Q: The target is a bacterial photosystem I iron-sulfur center: MAKVKGAVVVDTEKCKGCNLCVVECPTNVLALSPNVNGKGYNYAYMENPDACIGCANCGLVCPDNVITVYKVKLQEA

The starting binder is an antibody Fv: VH: QVQLVQSGAEVKKPGASVKVSCKASGYTSTNYFLHWVRQAPGQGLEWMGYINPGIDYTKYNEKFRGKATMTSDTSASTAYMELSSLRSDDTAVYYCARRGKYSLAFAYWGQGTTVTVSS VL: DIVMTQSPSTLSASVGDRVTITCKASQDVIDRLAWYQQKPGKAPKLLISDADDLESGVPSRFSGSGSGTEFTLTISSLQPDDFATYFCQQSFYGSTTFGQGTKLEIK

Modelled complex:
């Protein structure tokens, strides 16, 4: 079984803090920031980035389409 | 060592309800979704939904909304699925399952709980 | 929802044969496809995740390939222990569906 590493990039200024990506993240990577963006929303961010497996679930559920997901496999045989 | 141990077989009459349990061990239960899958006799696998026990959030396959109710007791590391208004076509083996560490695929399965609904 | 269609429904083969089972998704699932083996009275056993990633402890004669909508499970040299039913599963987007299953019978 190959190890994977994922990464999530959030366009924090467009995020409206709906929390859907947080509740549907199967690896508990995302949280809403205690800080607000320029429009006053608590935007999503990677609280636990090392847990990300790049499943893209967060990008698919985001109603504002502000999440990009990357995945790489490590230690290919 | 990850283990999912389910409650024993049940025989019920139509109209009754049943509650199946799935006790998790060998990992922190609030860190993983717990899925429920059914298999009617001689049939394939049907995903019923999951519970995220860390935040008490559930997602149902729409086919089972209103039939199944998924809950958890995080202090006991145990998830439950209740089936209401049982009919004979609810006869099946019901599994709990958890993803592997690096994928969404179900690496860990309970042993299954047979629910038989007969008049 | 995403429909997963397996072919064939039943496959008869001899020990030593190379066999393939196909799984077709009604929508693009990228690589979010798993393969399971199930024997009567037992829970499914995960063989392959993410289309081609072999689960630890699974014999190397099992392999997976494909992406998008069409996927295959290959057993390079069929053994007596491989007589079972095989299911594919998509895990794209927070929900999941299984194929209807392929019963592999040993001649």
């Amino acid at each position: 079984m190959a190890k994977v590493k994922g990464a999530v990039v959030v366009d924090t200024e467009k995020c409206k803090g709906c929390n859907l990506c947080v509740v549907e993240c199967p690896t508990n990577v995302l949280a809403l920031s205690p800080n607000v963006n320029g429009k006053g929303y608590n935007y999503a961010y990677m609280e636990n980035p090392d847990a990300c497996i790049g499943c893209a679930n967060c990008g698919l559920v985001c109603p504002d389409n502000v999440i990009t997901v990357y995945k790489v496999k490590l230690q290919e045989a | 060592q990850v283990q999912l141990v389910q409650s024993g077989a049940e025989v019920k009459k139509p109209g009754a309800s049943v509650k199946v349990s799935c006790k998790a061990s060998g990992y922190t239960s609030t860190n993983y979704f717990l899925h429920w899958v059914r298999q009617a006799p001689g049939q394939g696998l049907e995903w019923m939904g999951y519970i995220n026990p860390g935040i008490d959030y559930t997602k149902y396959n729409e086919k089972f909304r209103g039939k199944a109710t998924m809950t958890s007791d995080t202090s006991a590391s145990t998830a439950y699925m209740e089936l209401s208004s049982l009919r004979s076509d609810d006869t099946a083996v019901y599994y709990c399952a958890r993803r592997g560490k690096y994928s969404l695929a179900f690496a860990y399965w309970g042993q299954g709980t047979t629910v038989t609904v007969s008049s | 929802d995403i429909v997963m269609t397996q072919s064939p429904s039943t496959l008869s083969a001899s020990v030593g044969d190379r066999v393939t089972i196909t799984c077709k998704a009604s929508q693009d699932v990228i690589d979010r496809l798993a393969w399971y083996q199930q024997k009567p009275g037992k829970a499914p056993k995960l063989l392959i995740s993410d289309a081609d990633d072999l689960e630890s402890g699974v014999p190397s004669r099992f392999s997976g390939s494909g992406s998008g909508t069409e996927f295959t499970l290959t057993i390079s040299s069929l053994q007596p222990d491989d007589f079972a039913t095989y299911f594919c599963q998509q895990s794209f987007y927070g929900s999941t569906t299984f194929g209807q299953g392929t019963k592999l019978e040993i001649k």

Where do they meet?

A: Mainly at target Val23 to Pro26 and Gly54 to Leu60, along with Lys3, Val4, Lys71 and Lys73. Numbering runs sequentially along each chain. Structures and binding outcomes alike are computed, with nothing measured. Each step is compared with the template, the best design so far.

Q: What about heavy-chain N52I with Y102N? Asn52 grazes target Val23, and Tyr102 rests against target Lys3 and Val4.

A: The pair is predicted to bind more weakly, with no reliable pose. Losing the ring's packing may be responsible, but the two substitutions cannot be separated.

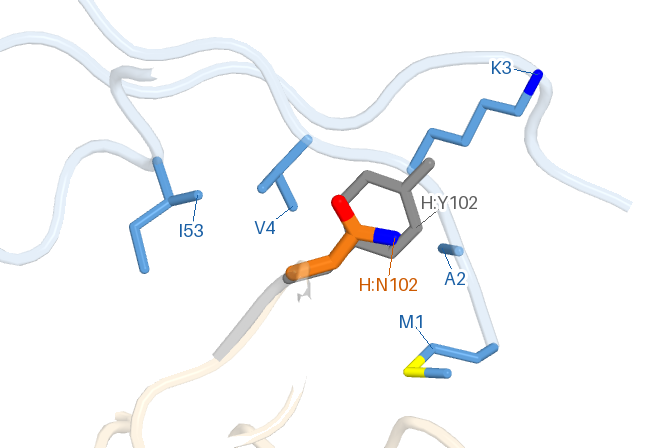
Heavy-chain Y102N overlaid on the template's pose, with the old side chain gray, the new one orange, and target Met1 to Val4 and Ile53 blue. These views use one predicted model apiece and draw its polar contacts as dashes; some don't hold up in repeat predictions, and the text doesn't count them.

Q: And heavy-chain L104I with light-chain G94S? Leu104 lies against target Pro26 and Cys55, while Gly94 skims target Asn57.

A: Predicted affinity is lower, and the binder's placement is uncertain. Isoleucine's branching near the backbone or serine's added bulk could disturb the fit.

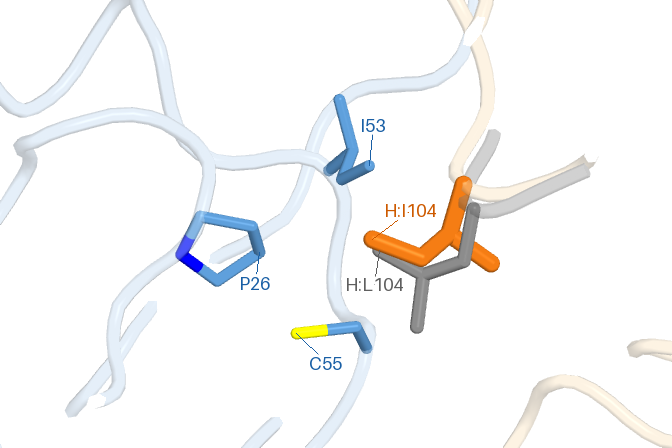
Heavy-chain L104I beside target Pro26, Ile53 and Cys55.

Q: What does heavy-chain Y102M do alone, replacing the ring against target Lys3 and Val4?

A: It is expected to reduce affinity. No dependable pose emerges, but a flexible methionine probably cannot reproduce tyrosine's flat packing surface.

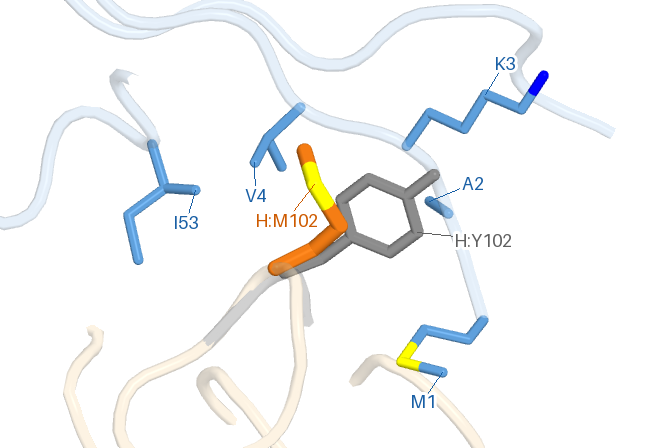
Heavy-chain Y102M overlaid on the template's pose, near target Met1 to Val4 and Ile53.

Q: How do heavy-chain F33P and I55Y fare together? Phe33 covers target Glu24, Cys25 and Pro26, and Ile55 meets target Val23.

A: This variant is predicted to bind more weakly, and its contacts are unresolved. Proline removes a broad aromatic surface and constrains the backbone, a plausible cause, though neither substitution is isolated.

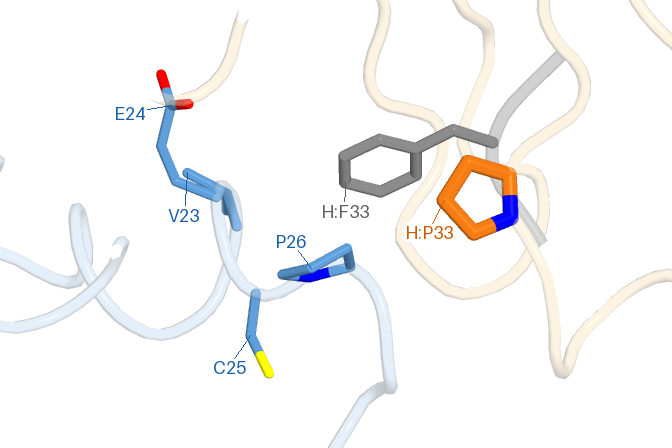
Heavy-chain F33P beside target Val23 to Pro26.

Q: What about light-chain I30D, where isoleucine has no consistent target contact?

A: Predicted affinity is higher, and this becomes the template. Asp30 has no consistent contact either, and light-chain Asp50 loses its salt bridge to target Lys71, so the contacts do not explain the gain. Extra negative charge may suit the target's lysines.

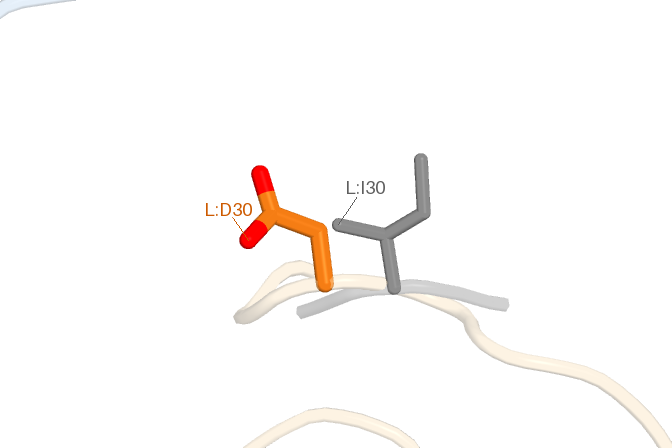
Light-chain I30D, with no target residue close enough to draw.

Q: Heavy-chain Arg99 hydrogen-bonds to the backbone of target Pro26. What happens with R99H?

A: Predicted affinity is about the same, so the template stays. His99 keeps that bond and sits against Pro26, while heavy-chain Thr30 gains a backbone hydrogen bond to target Asn28. Histidine apparently can fill arginine's role.

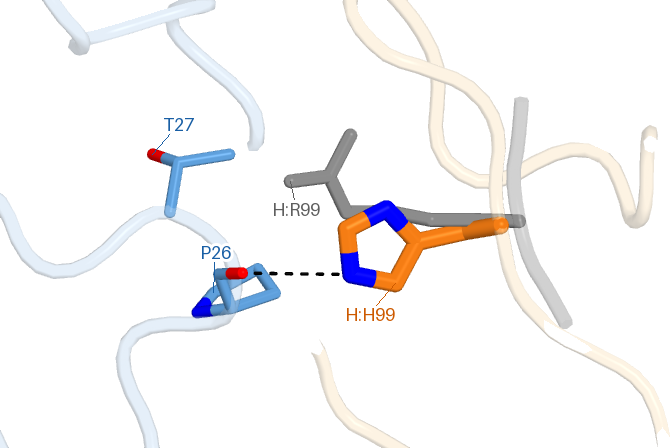
Heavy-chain R99H beside target Pro26 and Thr27.

Q: In the template, heavy-chain Leu104 nestles among target Pro26, Ile53 and Cys55. What about L104V?

A: It is predicted to bind far more weakly, without a trustworthy pose. Valine is probably too short to reach across this hydrophobic patch.

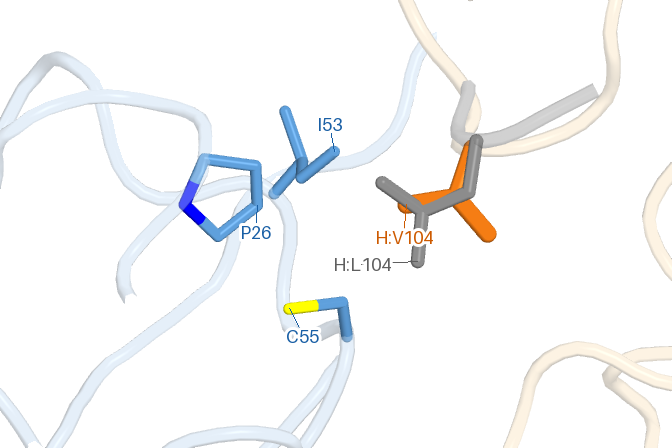
Heavy-chain L104V with target Pro26, Ile53 and Cys55.

Q: And light-chain D50N, where aspartate only brushes target Lys73?

A: Affinity is expected to hold level, and the substitution is not kept. Asn50 makes the same faint contact, suggesting that the charge here contributes little.

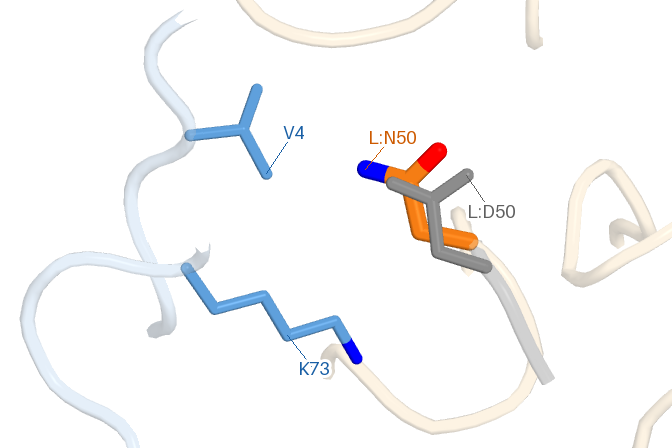
Light-chain D50N near target Val4 and Lys73.

Q: Light-chain Tyr93 leans on target Leu60. What does Y93V do?

A: Predicted affinity hardly moves, so tyrosine stays. Val93 scarcely reaches Leu60, but light-chain Asp50 regains its salt bridge to target Lys71, and light-chain Arg32 is no longer near that lysine's like charge. These shifts may offset the lost packing.

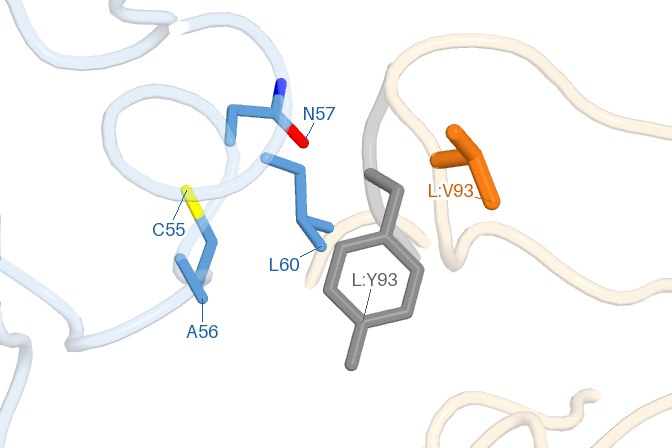
Light-chain Y93V beside target Asn57 and Leu60.

Q: What of light-chain D50P with D53K? Both aspartates lightly touch target Lys73, and Asp53 also grazes target Ala2.

A: Together they are expected to reduce affinity sharply, and no clear pose results. Proline could distort the loop, or the new lysine could repel the target's lysines.

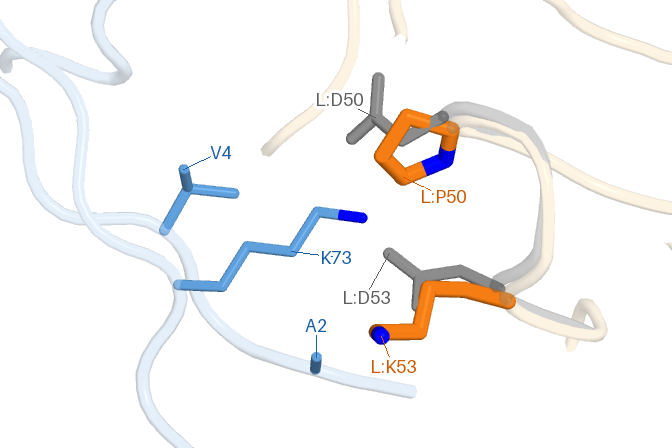
Light-chain D50P and D53K overlaid on the template's pose, near target Ala2, Val4 and Lys73.

Q: How about heavy-chain R99Y, replacing the arginine bonded to target Pro26's backbone?

A: Predicted affinity is much lower, with the binding geometry uncertain. Since histidine is tolerated, a ring as such seems acceptable, but tyrosine's larger one may crowd the site or misplace its hydrogen-bond donor.

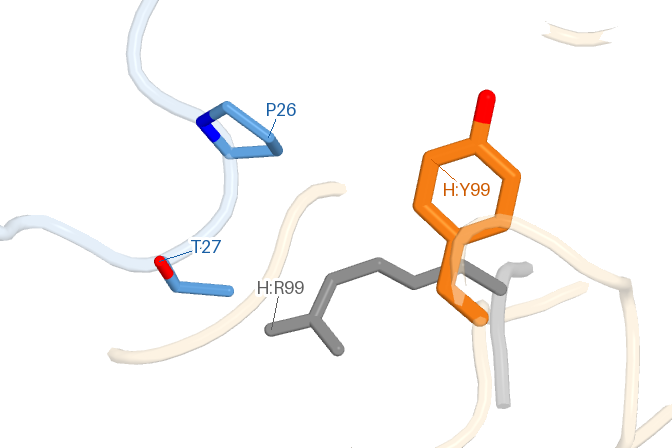
Heavy-chain R99Y beside target Pro26 and Thr27.

Q: Heavy-chain Tyr50 makes marginal contact with target Glu24. What follows from Y50Q?

A: The variant is predicted to bind about as tightly, and the template is retained. Gln50 is just as marginal, while light-chain Arg32 gains a hydrogen bond to target Ile53's backbone. This ring appears dispensable.

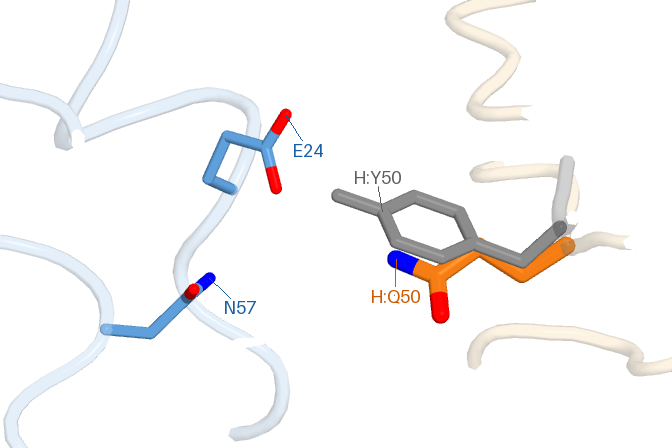
Heavy-chain Y50Q near target Glu24 and Asn57.

Q: And light-chain Y93R, at the tyrosine against target Leu60?

A: A large drop in affinity is predicted, and the binder cannot be placed reliably. Valine is tolerated, so the likelier problem is a long, charged side chain beside a hydrophobic leucine, rather than the missing ring.

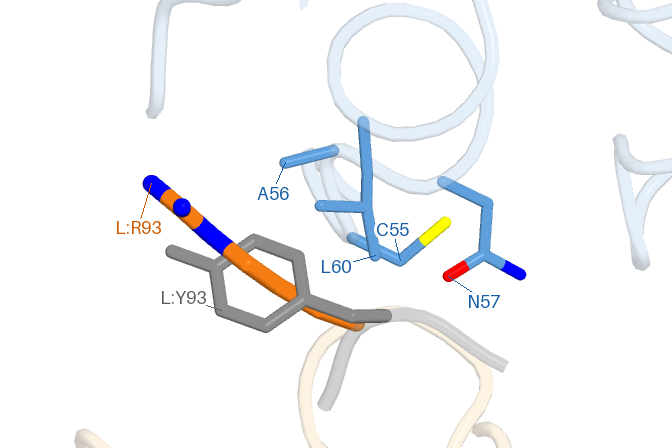
Light-chain Y93R beside target Asn57 and Leu60.

Q: What does heavy-chain L104W do where leucine meets target Pro26, Ile53 and Cys55?

A: It is predicted to bind much more weakly, leaving no dependable contacts to inspect. Tryptophan is probably too bulky. With valine also disfavored, the patch seems to select for size and shape.

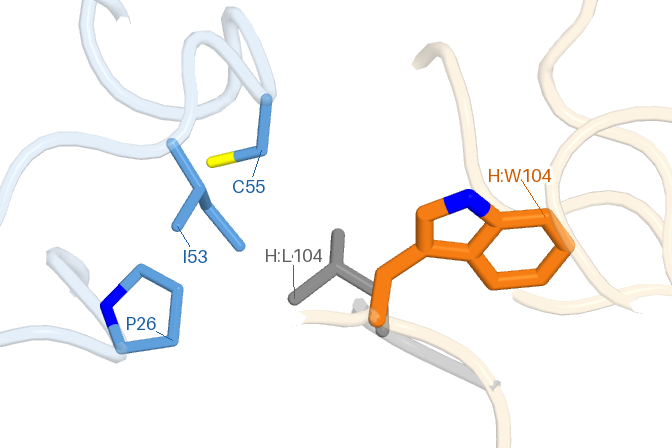
Heavy-chain L104W overlaid on the template's pose, with target Pro26, Ile53 and Cys55.

Q: What about light-chain Y93G, removing the side chain that rests on target Leu60?

A: That is expected to enhance affinity, and it joins I30D in the template. Gly93 just brushes target Asn57 and Leu60, while light-chain Arg32 now lies against target Lys71. These contacts explain little, though glycine may let the loop settle in a way that tyrosine, valine and arginine do not.

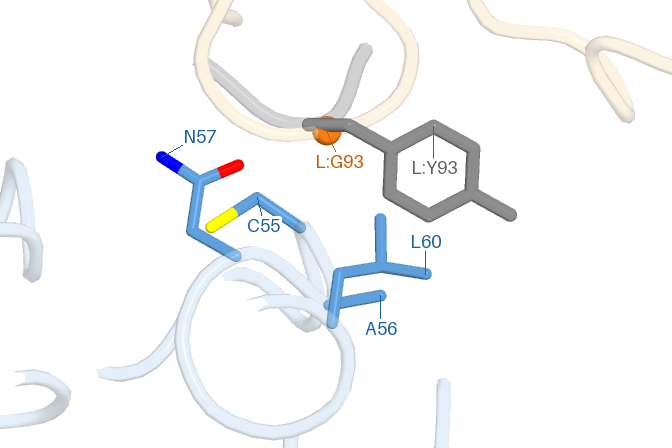
Light-chain Y93G beside target Asn57 and Leu60.

Q: And heavy-chain I55Y with light-chain D50Q? Ile55 contacts target Val23, and Asp50 now skims target Val4 and Lys73.

A: The pair is predicted to bind far more tightly, and both are kept. Tyr55 spans target Val22 and Val23, while Gln50 grazes only Val4. Light-chain Asp53 gains packing against target Lys3, and light-chain Arg32 loses its packing against target Lys71. Wider hydrophobic coverage may help, but neither substitution is isolated, and I55Y alongside F33P lowers predicted affinity.

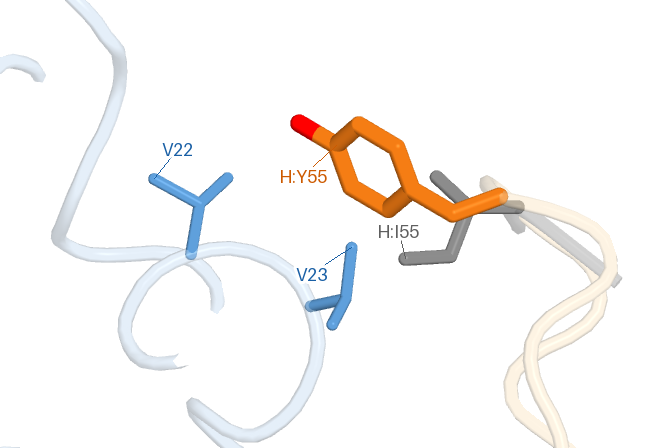
Heavy-chain I55Y beside target Val22 and Val23.

Q: Which design ranks highest overall?

A: The one carrying heavy-chain I55Y and light-chain I30D, D50Q and Y93G, predicted to bind far more tightly than the start: VH: QVQLVQSGAEVKKPGASVKVSCKASGYTSTNYFLHWVRQAPGQGLEWMGYINPGYDYTKYNEKFRGKATMTSDTSASTAYMELSSLRSDDTAVYYCARRGKYSLAFAYWGQGTTVTVSS VL: DIVMTQSPSTLSASVGDRVTITCKASQDVDDRLAWYQQKPGKAPKLLISQADDLESGVPSRFSGSGSGTEFTLTISSLQPDDFATYFCQQSFGGSTTFGQGTKLEIK

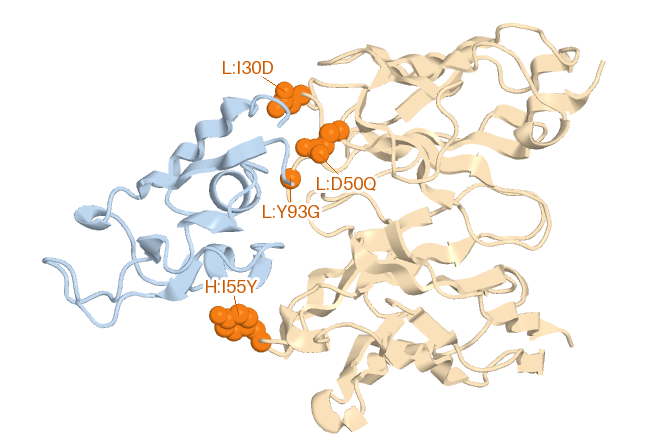
The whole final complex, with the target pale blue, the binder pale orange, and side chains that differ from the start as orange spheres.

Q: What does this target want from a binder?

A: The predictions favor closely fitted packing from the heavy chain: leucine at 104 against target Pro26, Ile53 and Cys55, and tyrosine at 102, which ends up against target Met1 and Ala2. Heavy-chain aromatics Phe33, Tyr55 and Tyr57 cover target Val22 to Pro26, though their individual contributions are not established. Heavy-chain position 99 suits arginine or histidine bonded to target Pro26's backbone, and heavy-chain Lys59 pairs with target Glu24.

On the light chain, the favored model sets acids against target lysines, with Asp30 and Asp31 bridging to Lys71 and Asp53 to Lys3. Light-chain Phe92 covers target Leu60, while glycines at 93 and 94 make backbone hydrogen bonds to target Asn57.

The predictions argue against resizing heavy-chain Leu104, removing the ring of heavy-chain Tyr102, and placing tyrosine at heavy-chain 99 or arginine at light-chain 93. They also disfavor the combinations containing heavy-chain F33P or light-chain D50P with D53K.